# Substitutions in a minibinder against a Bacillales macro domain protein

The target was a macro domain-containing protein from Bacillales. Its site centred on a strand that paired with the first strand of a 93-residue minibinder, flanked by helices and loops. All structures and effects were computed predictions, and none was measured in the laboratory.

Target sequence: MIKTVDGNILEASEDIICHQVNCKGVMGAGLAKQIKSKYPNVHKEYKQLCTEHGDDLLSSVQLITTNDGKTIANLFAQTGYGRTRKQTDYDALRSCFQHLKDTVTQSPEEKNQTSIAIPYGIGCGLAGGDWTIVEDMIEEVLSDCEVTVYRFR

Starting binder: QDKSGKRPRFISIPVPDDPELQKELEEAREKIKKEKLSGDELIDLLSPLFEKIKAKGKNSNNYITFEIPKDAFESSEPFMDFIRQQIQYPSKQ

Folding the sequences together gives this model.
């Protein structure tokens, strides 16, 4: 079940907060900069992983548990960054959503389902993706998951 | 399908300032990288270490990253359940 709410995703009640990241180890703008400010260790671990693997991270997911009990999911759906061209790789983003689905999908006998918070416009803004495409992708891949899309006004 | 569909999941967790536990965790990390472990073998390896982490608390600036193969996630429901328990938000308790 996917729902959209107005709110600050960094205050989300869901188990996993996800955001799109590059493979260069830079959290310089937007939500990524806010995550770096709130969770400096998330940035540290993300940067170290980028140093070790570079662009081979494309299509991968890094799950980072935090000291406050939240999990941050770094979705490697772009290799670089910048405003001169579209950076979002839709195939990579879809693979990242599939990884999330595989992580949270549970047997019918389990009572608690892990929940996912997704920022409205993920992969869009500076990364240049089209929200119509990304929203359809979220619905296609994650429709059976507990997902909340957070729109910050 | 190409090799990109078999990429590992990366799991990064905070670890206590305990040199002996940090050594055990690093040895586990290297074993996972070098050996092809089943889901059950991963549970046997990681479960006692995660219990030690819980006993000592999570407020640490030190982290360790495990590279878990995709097929280990897919081959074992008990391992998937173990991982989901590690990532659930505590405010739901």
């Amino acid at each position: 079940m996917i729902k959209t709410v107005d709110g600050n995703i960094l205050e989300a009640s869901e188990d996993i907060i996800c955001h799109q990241v590059n493979c260069k180890g830079v959290m310089g703008a937007g939500l990524a900069k806010q995550i770096k400010s709130k969770y400096p260790n998330v940035h540290k671990e993300y940067k170290q992983l980028c140093t070790e693997h570079g662009d081979d991270l494309l299509s991968s997911v890094q799950l980072i548990t935090t000291n406050d009990g939240k999990t941050i999911a770094n979705l490697f759906a772009q290799t670089g960054y910048g405003r001169t061209r579209k950076q979002t790789d839709y195939d990579a983003l879809r693979s990242c959503f599939q990884h999330l689905k595989d992580t949270v999908t549970q047997s019918p006998e389990e009572k608690n389902q892990t929940s996912i918070a997704i920022p409205y416009g993920i992969g869009c803004g500076l990364a240049g993706g089209d929200w119509t495409i990304v929203e359809d992708m979220i619905e296609e891949v994650l429709s059976d998951c507990e997902v909340t899309v957070y729109r910050f006004r | 399908q190409d090799k990109s569909g078999k990429r590992p999941r990366f799991i990064s967790i905070p670890v206590p300032d305990d040199p002996e536990l940090q050594k055990e965790l690093e040895e586990a990390r290297e074993k996972i990288k070098k050996e092809k472990l089943s889901g059950d073998e991963l549970i046997d390896l990681l479960s006692p270490l995660f219990e030690k982490i819980k006993a000592k608390g999570k407020n640490s600036n030190n982290y360790i990253t495990f590279e878990i193969p995709k097929d280990a996630f897919e081959s074992s429901e008990p391992f998937m359940d173990f991982i989901r328990q590690q990532i659930q938000y505590p405010s739901k308790q």

Each candidate was built on the best design so far and compared with it.

## R9L+S91A

Binder R9, on the first strand, hydrogen-bonded to target H99 and T103, while loop residue S91 had no persistent contact. Together, the substitutions were predicted to favor binding strongly and were kept. L9 rested against target V61 and L63, and A91 stayed free. Leucine probably suited this nonpolar patch better than arginine, although its effect was not isolated.

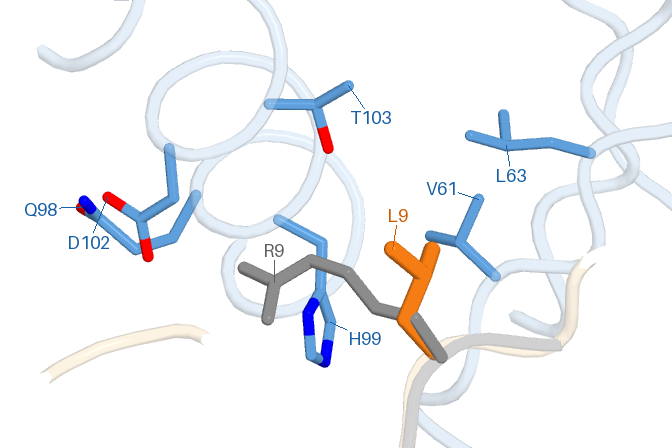
R9L beside target V61, L63, Q98, H99, D102 and T103, with the old side chain gray, the new one orange and target residues blue. Here and below, any dashes link polar atoms that lie close in one sampled model; some don't hold up in repeat predictions, and the text doesn't count them.

## D81N+Q86M

In the binder's fourth helix, D81 lay near the like-charged target E110, and Q86 made no lasting contact. Against the best design so far, the variant was predicted to bind tighter, so both substitutions were carried forward. N81 only grazed E110 and M86 remained unengaged, suggesting relief of charge repulsion.

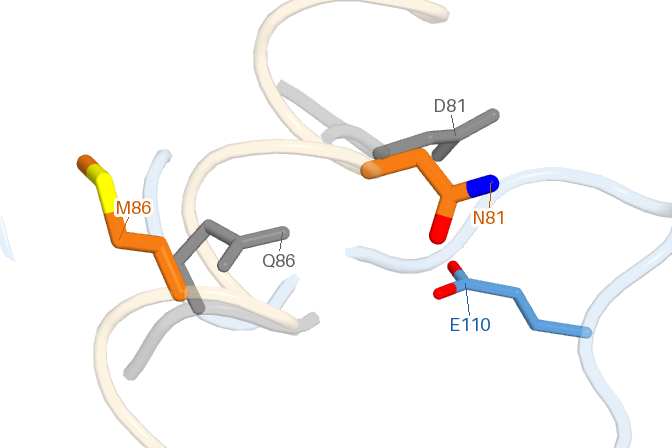
D81N+Q86M shown with target E110.

## L9S+N61S

Binder L9 touched target V61, L63 and H99, while loop residue N61 hydrogen-bonded to target N41 and K44. L9S+N61S weakened predicted binding and was dropped. S9 bonded to H99 but gave up the nonpolar contacts, and S61 lost the loop's hydrogen bonds. Either loss could have been responsible.

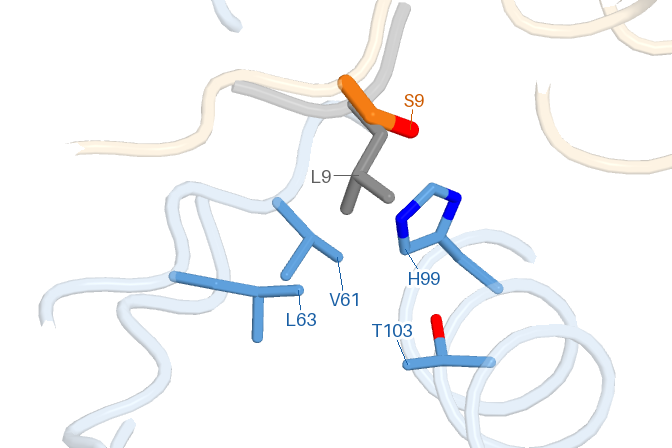
L9S beside target V61, L63, H99 and T103.

## P8Q+T65V

Binder loop residue P8 brushed target S60, V61 and H99, and T65, on the second strand, brushed target E45 and L49. The modelled complex held less tightly than the best design so far, and the candidate was set aside. Q8 made backbone hydrogen bonds to S60 and V61, while V65 skimmed L49. Neighbouring binder R7 lost contacts with target D56, S60 and H99, so removing proline may have unsettled the loop.

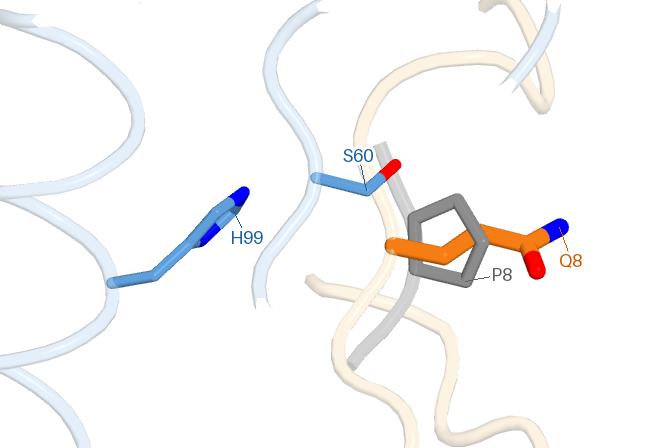
P8Q beside target S60 and H99.

## I11W+M80R

Binder I11, on the first strand, lightly touched target L63, and M80, in the fourth helix, lay against target T103. According to the prediction, the pair made the binder better at holding the target, and it was retained. W11 only grazed target L63 and T65, as R80 did D102 and T103, which explained little. The benefit may have been indirect, since binder F73 now met T103 and binder N59 met target N67.

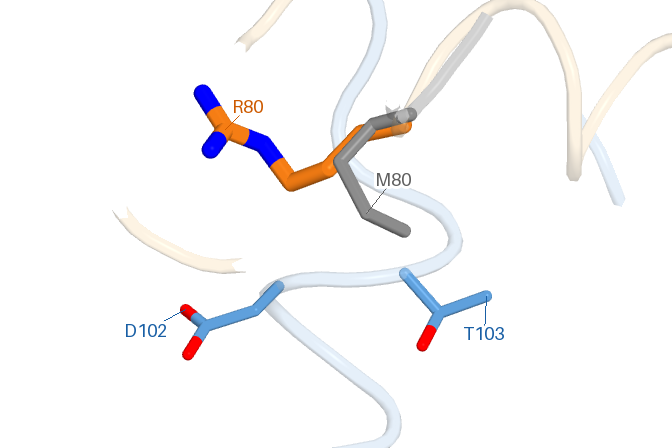
M80R beside target D102 and T103.

## N61W+E67K

Binder N61 bonded to target N41 and K44, while second-strand E67 bonded to target H53 near the acidic E52. The substitutions had a neutral influence on predicted binding and were not adopted. W61 and K67 kept only marginal contact, suggesting that those hydrogen bonds mattered little or that removing the repulsion offset their loss.

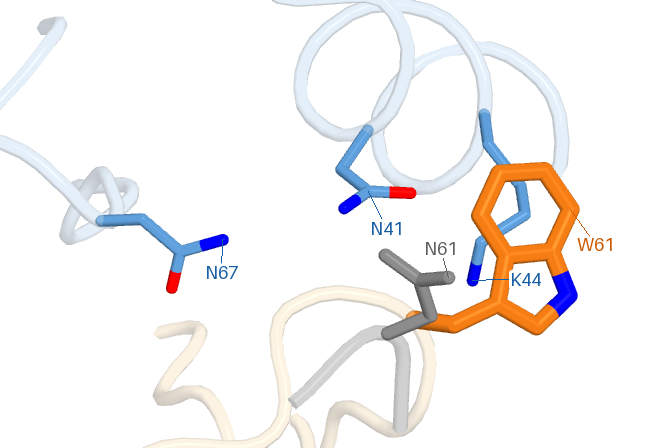
N61W beside target N41, K44 and N67.

## E67G+E74L

Binder E67 bonded to target H53 near E52, and E74, in the third helix, sat near the acidic target D102. This variant and the best design so far were predicted to bind about equally, so neither substitution was kept. G67 lost steady contact, whereas L74 leaned on D102. The effects may have been small or may have cancelled.

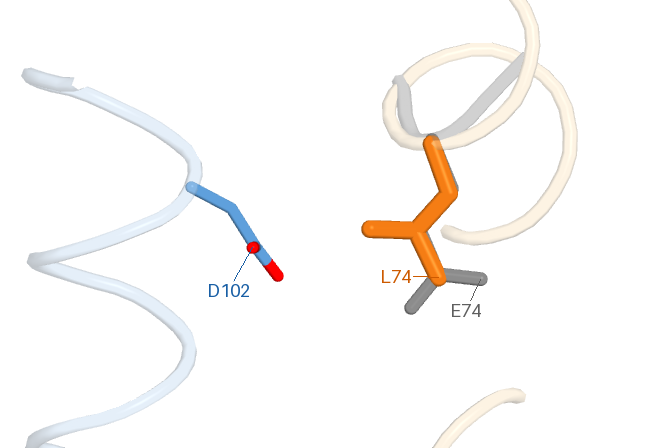
E74L beside target D102.

## F10Y+S60D

Binder F10, on the first strand, nestled among target L49, H53, L57, S60 and Q62, while the binder's own S60, in a loop, skimmed target N41 and N67. The pair left predicted binding essentially unchanged and was not retained. Y10 preserved the ring's contacts and the strand pairing, and D60 remained peripheral. The pocket apparently tolerated an added hydroxyl.

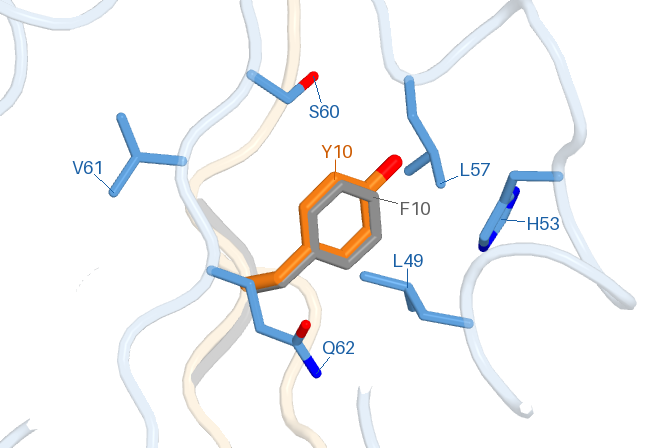
F10Y among target L49, H53, L57, S60, V61 and Q62.

## R7P

Binder R7, in the loop before the first strand, formed a salt bridge and a hydrogen bond with target D56 and touched target S60. The variant complex was computed to bind more tightly than the best design so far, and R7P was kept. The backbone of P7 bonded to S60, binder P8 paired with target V61, and binder K6 reached the backbone of target D56 and L58. Proline plausibly stiffened the loop in a shape that extended the strand pairing.

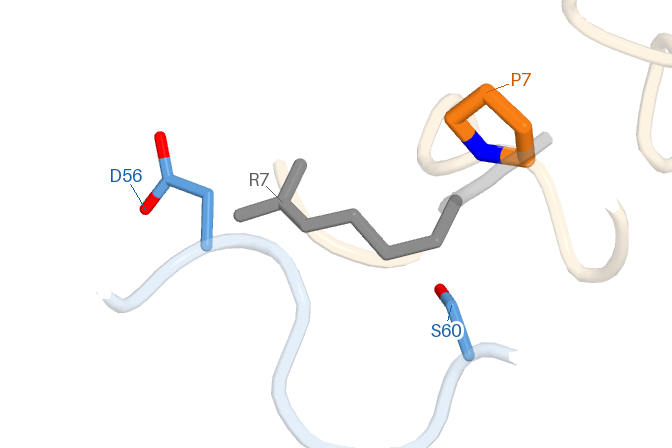
R7P beside target D56 and S60.

## S12N

Binder S12, on the first strand, bonded to target Q62, touched I64 and paired with the L63 and T65 backbone. By the prediction, S12N made the binder no better or worse at holding the target, and serine stayed. N12 kept these contacts and added a hydrogen bond to target E45, which perhaps only repaid the cost of displacing water.

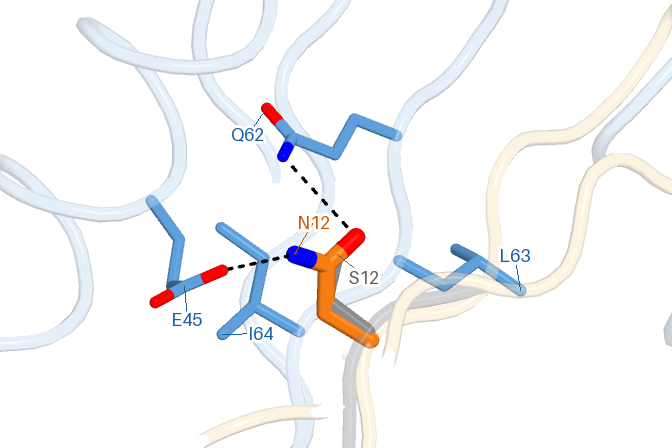
S12N beside target E45, Q62, L63 and I64.

## E67L+I83H

Binder E67 bonded to target H53, and I83, in the fourth helix, grazed target T103. The combination was predicted to disfavor binding and was discarded. L67 lost the hydrogen bond, H83 brushed target L63 and T103, and binder K6 and P7 lost their hydrogen bonds. Because earlier candidates had tolerated replacing E67, the more polar histidine was the likelier cause, though it was not tested alone.

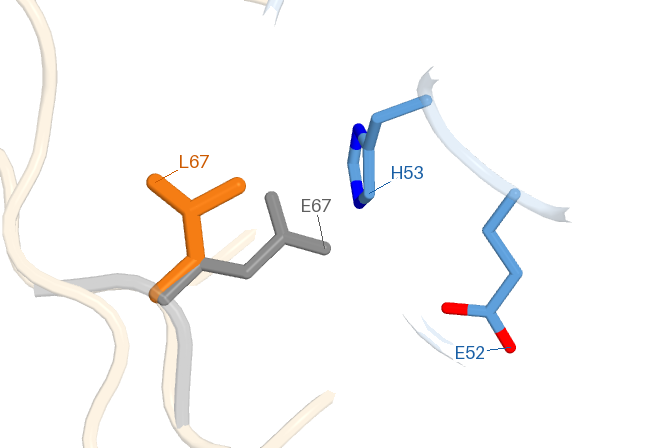
E67L beside target E52 and H53.

## N81K+I87T

In the binder's fourth helix, N81 scarcely reached target E110, and I87 rested on target I16. Compared with the best design so far, the variant was expected to bind more weakly and was rejected. K81 met E110, and T87 touched I16 and target T71. These added contacts did not explain the decline, although threonine may have covered the nonpolar I16 less well.

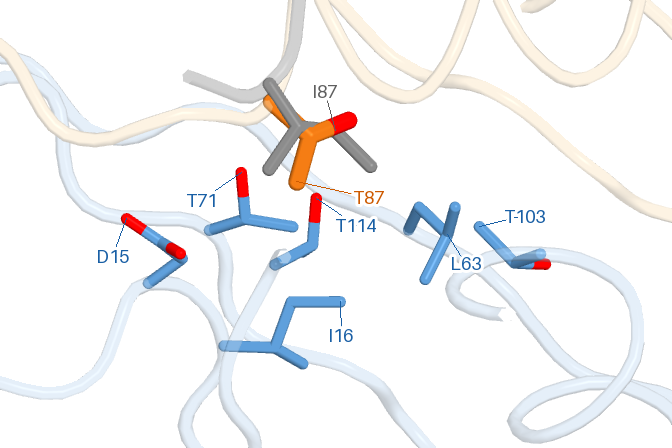
I87T among target D15, I16, L63, T71, T103 and T114.

## K6D+F10I

Binder K6 bonded to the backbone of target D56 and L58, and F10 occupied its pocket beside the target strand. K6D+F10I weakened modelled binding and was not kept. D6 disengaged, while I10 retained the strand pairing but lost target H53, L57 and S60. Both an underfilled pocket and a released loop probably contributed.

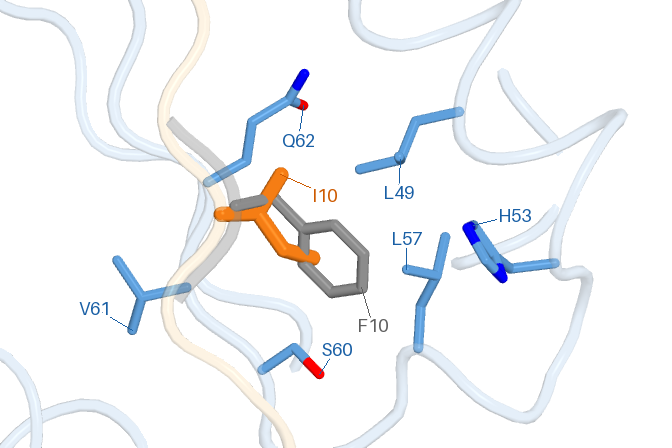
F10I among target L49, H53, L57, S60, V61 and Q62.

## K6T+Q88R

Binder K6 held the backbone of target D56 and L58, while Q88, in the fourth helix, hydrogen-bonded to target N112 and T114. The predicted complex was less tight than the best design so far, which stayed in place. T6 merely grazed target H99, binder P8 lost its pairing with target V61, and R88 touched N112 and T114 without bonding to them. Lost hydrogen bonds at either position could have accounted for the result.

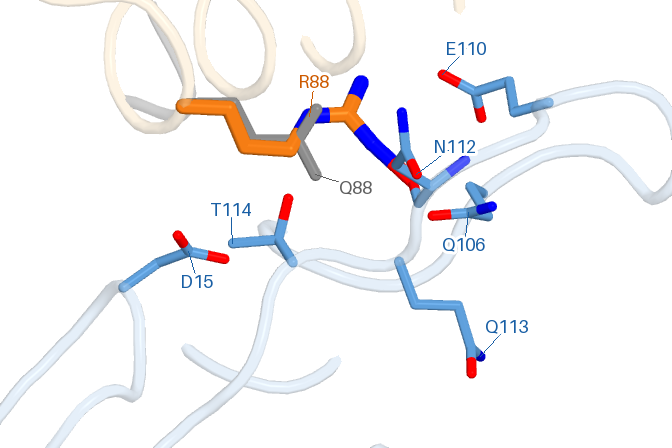
Q88R among target D15, Q106, E110, N112, Q113 and T114.

## Q88R

Binder Q88, with its bonds to target N112 and T114, was next replaced alone. According to the prediction, the binder held the target about as well as before, and glutamine was retained. R88 formed a salt bridge with target D15 and bonded to the backbone of target Q113, apparently an even exchange. This pointed to K6T as the liability in the preceding candidate.

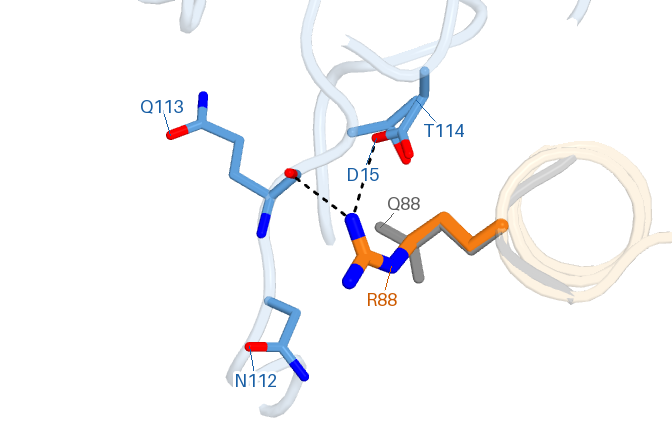
Q88R beside target D15, N112, Q113 and T114.

## R7P+R9L+I11W+M80R+D81N+Q86M+S91A

The best design overall was the candidate that added R7P to the substitutions already retained. It ranked far above the start in predicted binding, and its interface was modelled with confidence.

Final binder: QDKSGKPPLFWSIPVPDDPELQKELEEAREKIKKEKLSGDELIDLLSPLFEKIKAKGKNSNNYITFEIPKDAFESSEPFRNFIRQMIQYPAKQ

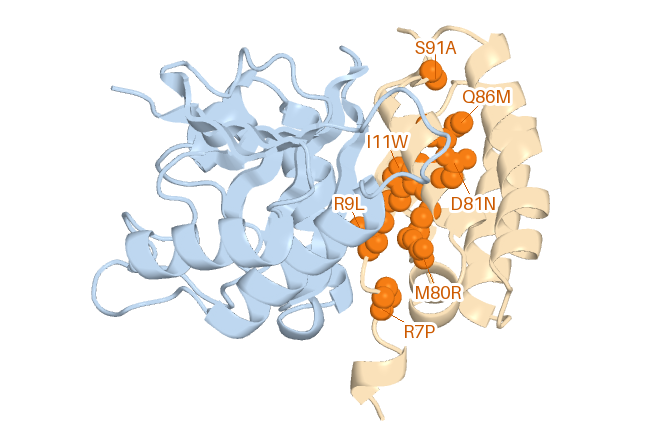
The final complex, with the target pale blue, the binder pale orange and side chains differing from the start as orange spheres.

The predictions favored a binder strand paired with target V61, L63 and T65, carrying a nonpolar side chain at position 9, an aromatic ring at 10 and a small polar residue at 12. In the preceding loop, they favored prolines at 7 and 8, with a lysine at 6 to reach the target backbone.

In the binder's fourth helix, the preferred arrangement combined R84, never varied, bridging to target E110 with a neutral residue at 81 and isoleucines at 83 and 87, although the evidence for these last positions came from paired substitutions. Binder positions 61, 67, 74 and 88 appeared more permissive, and extra polar contacts did not reliably help. The predictions argued against candidates that put polar residues at 9, 83 or 87, removed the ring at 10, or replaced K6 or P8.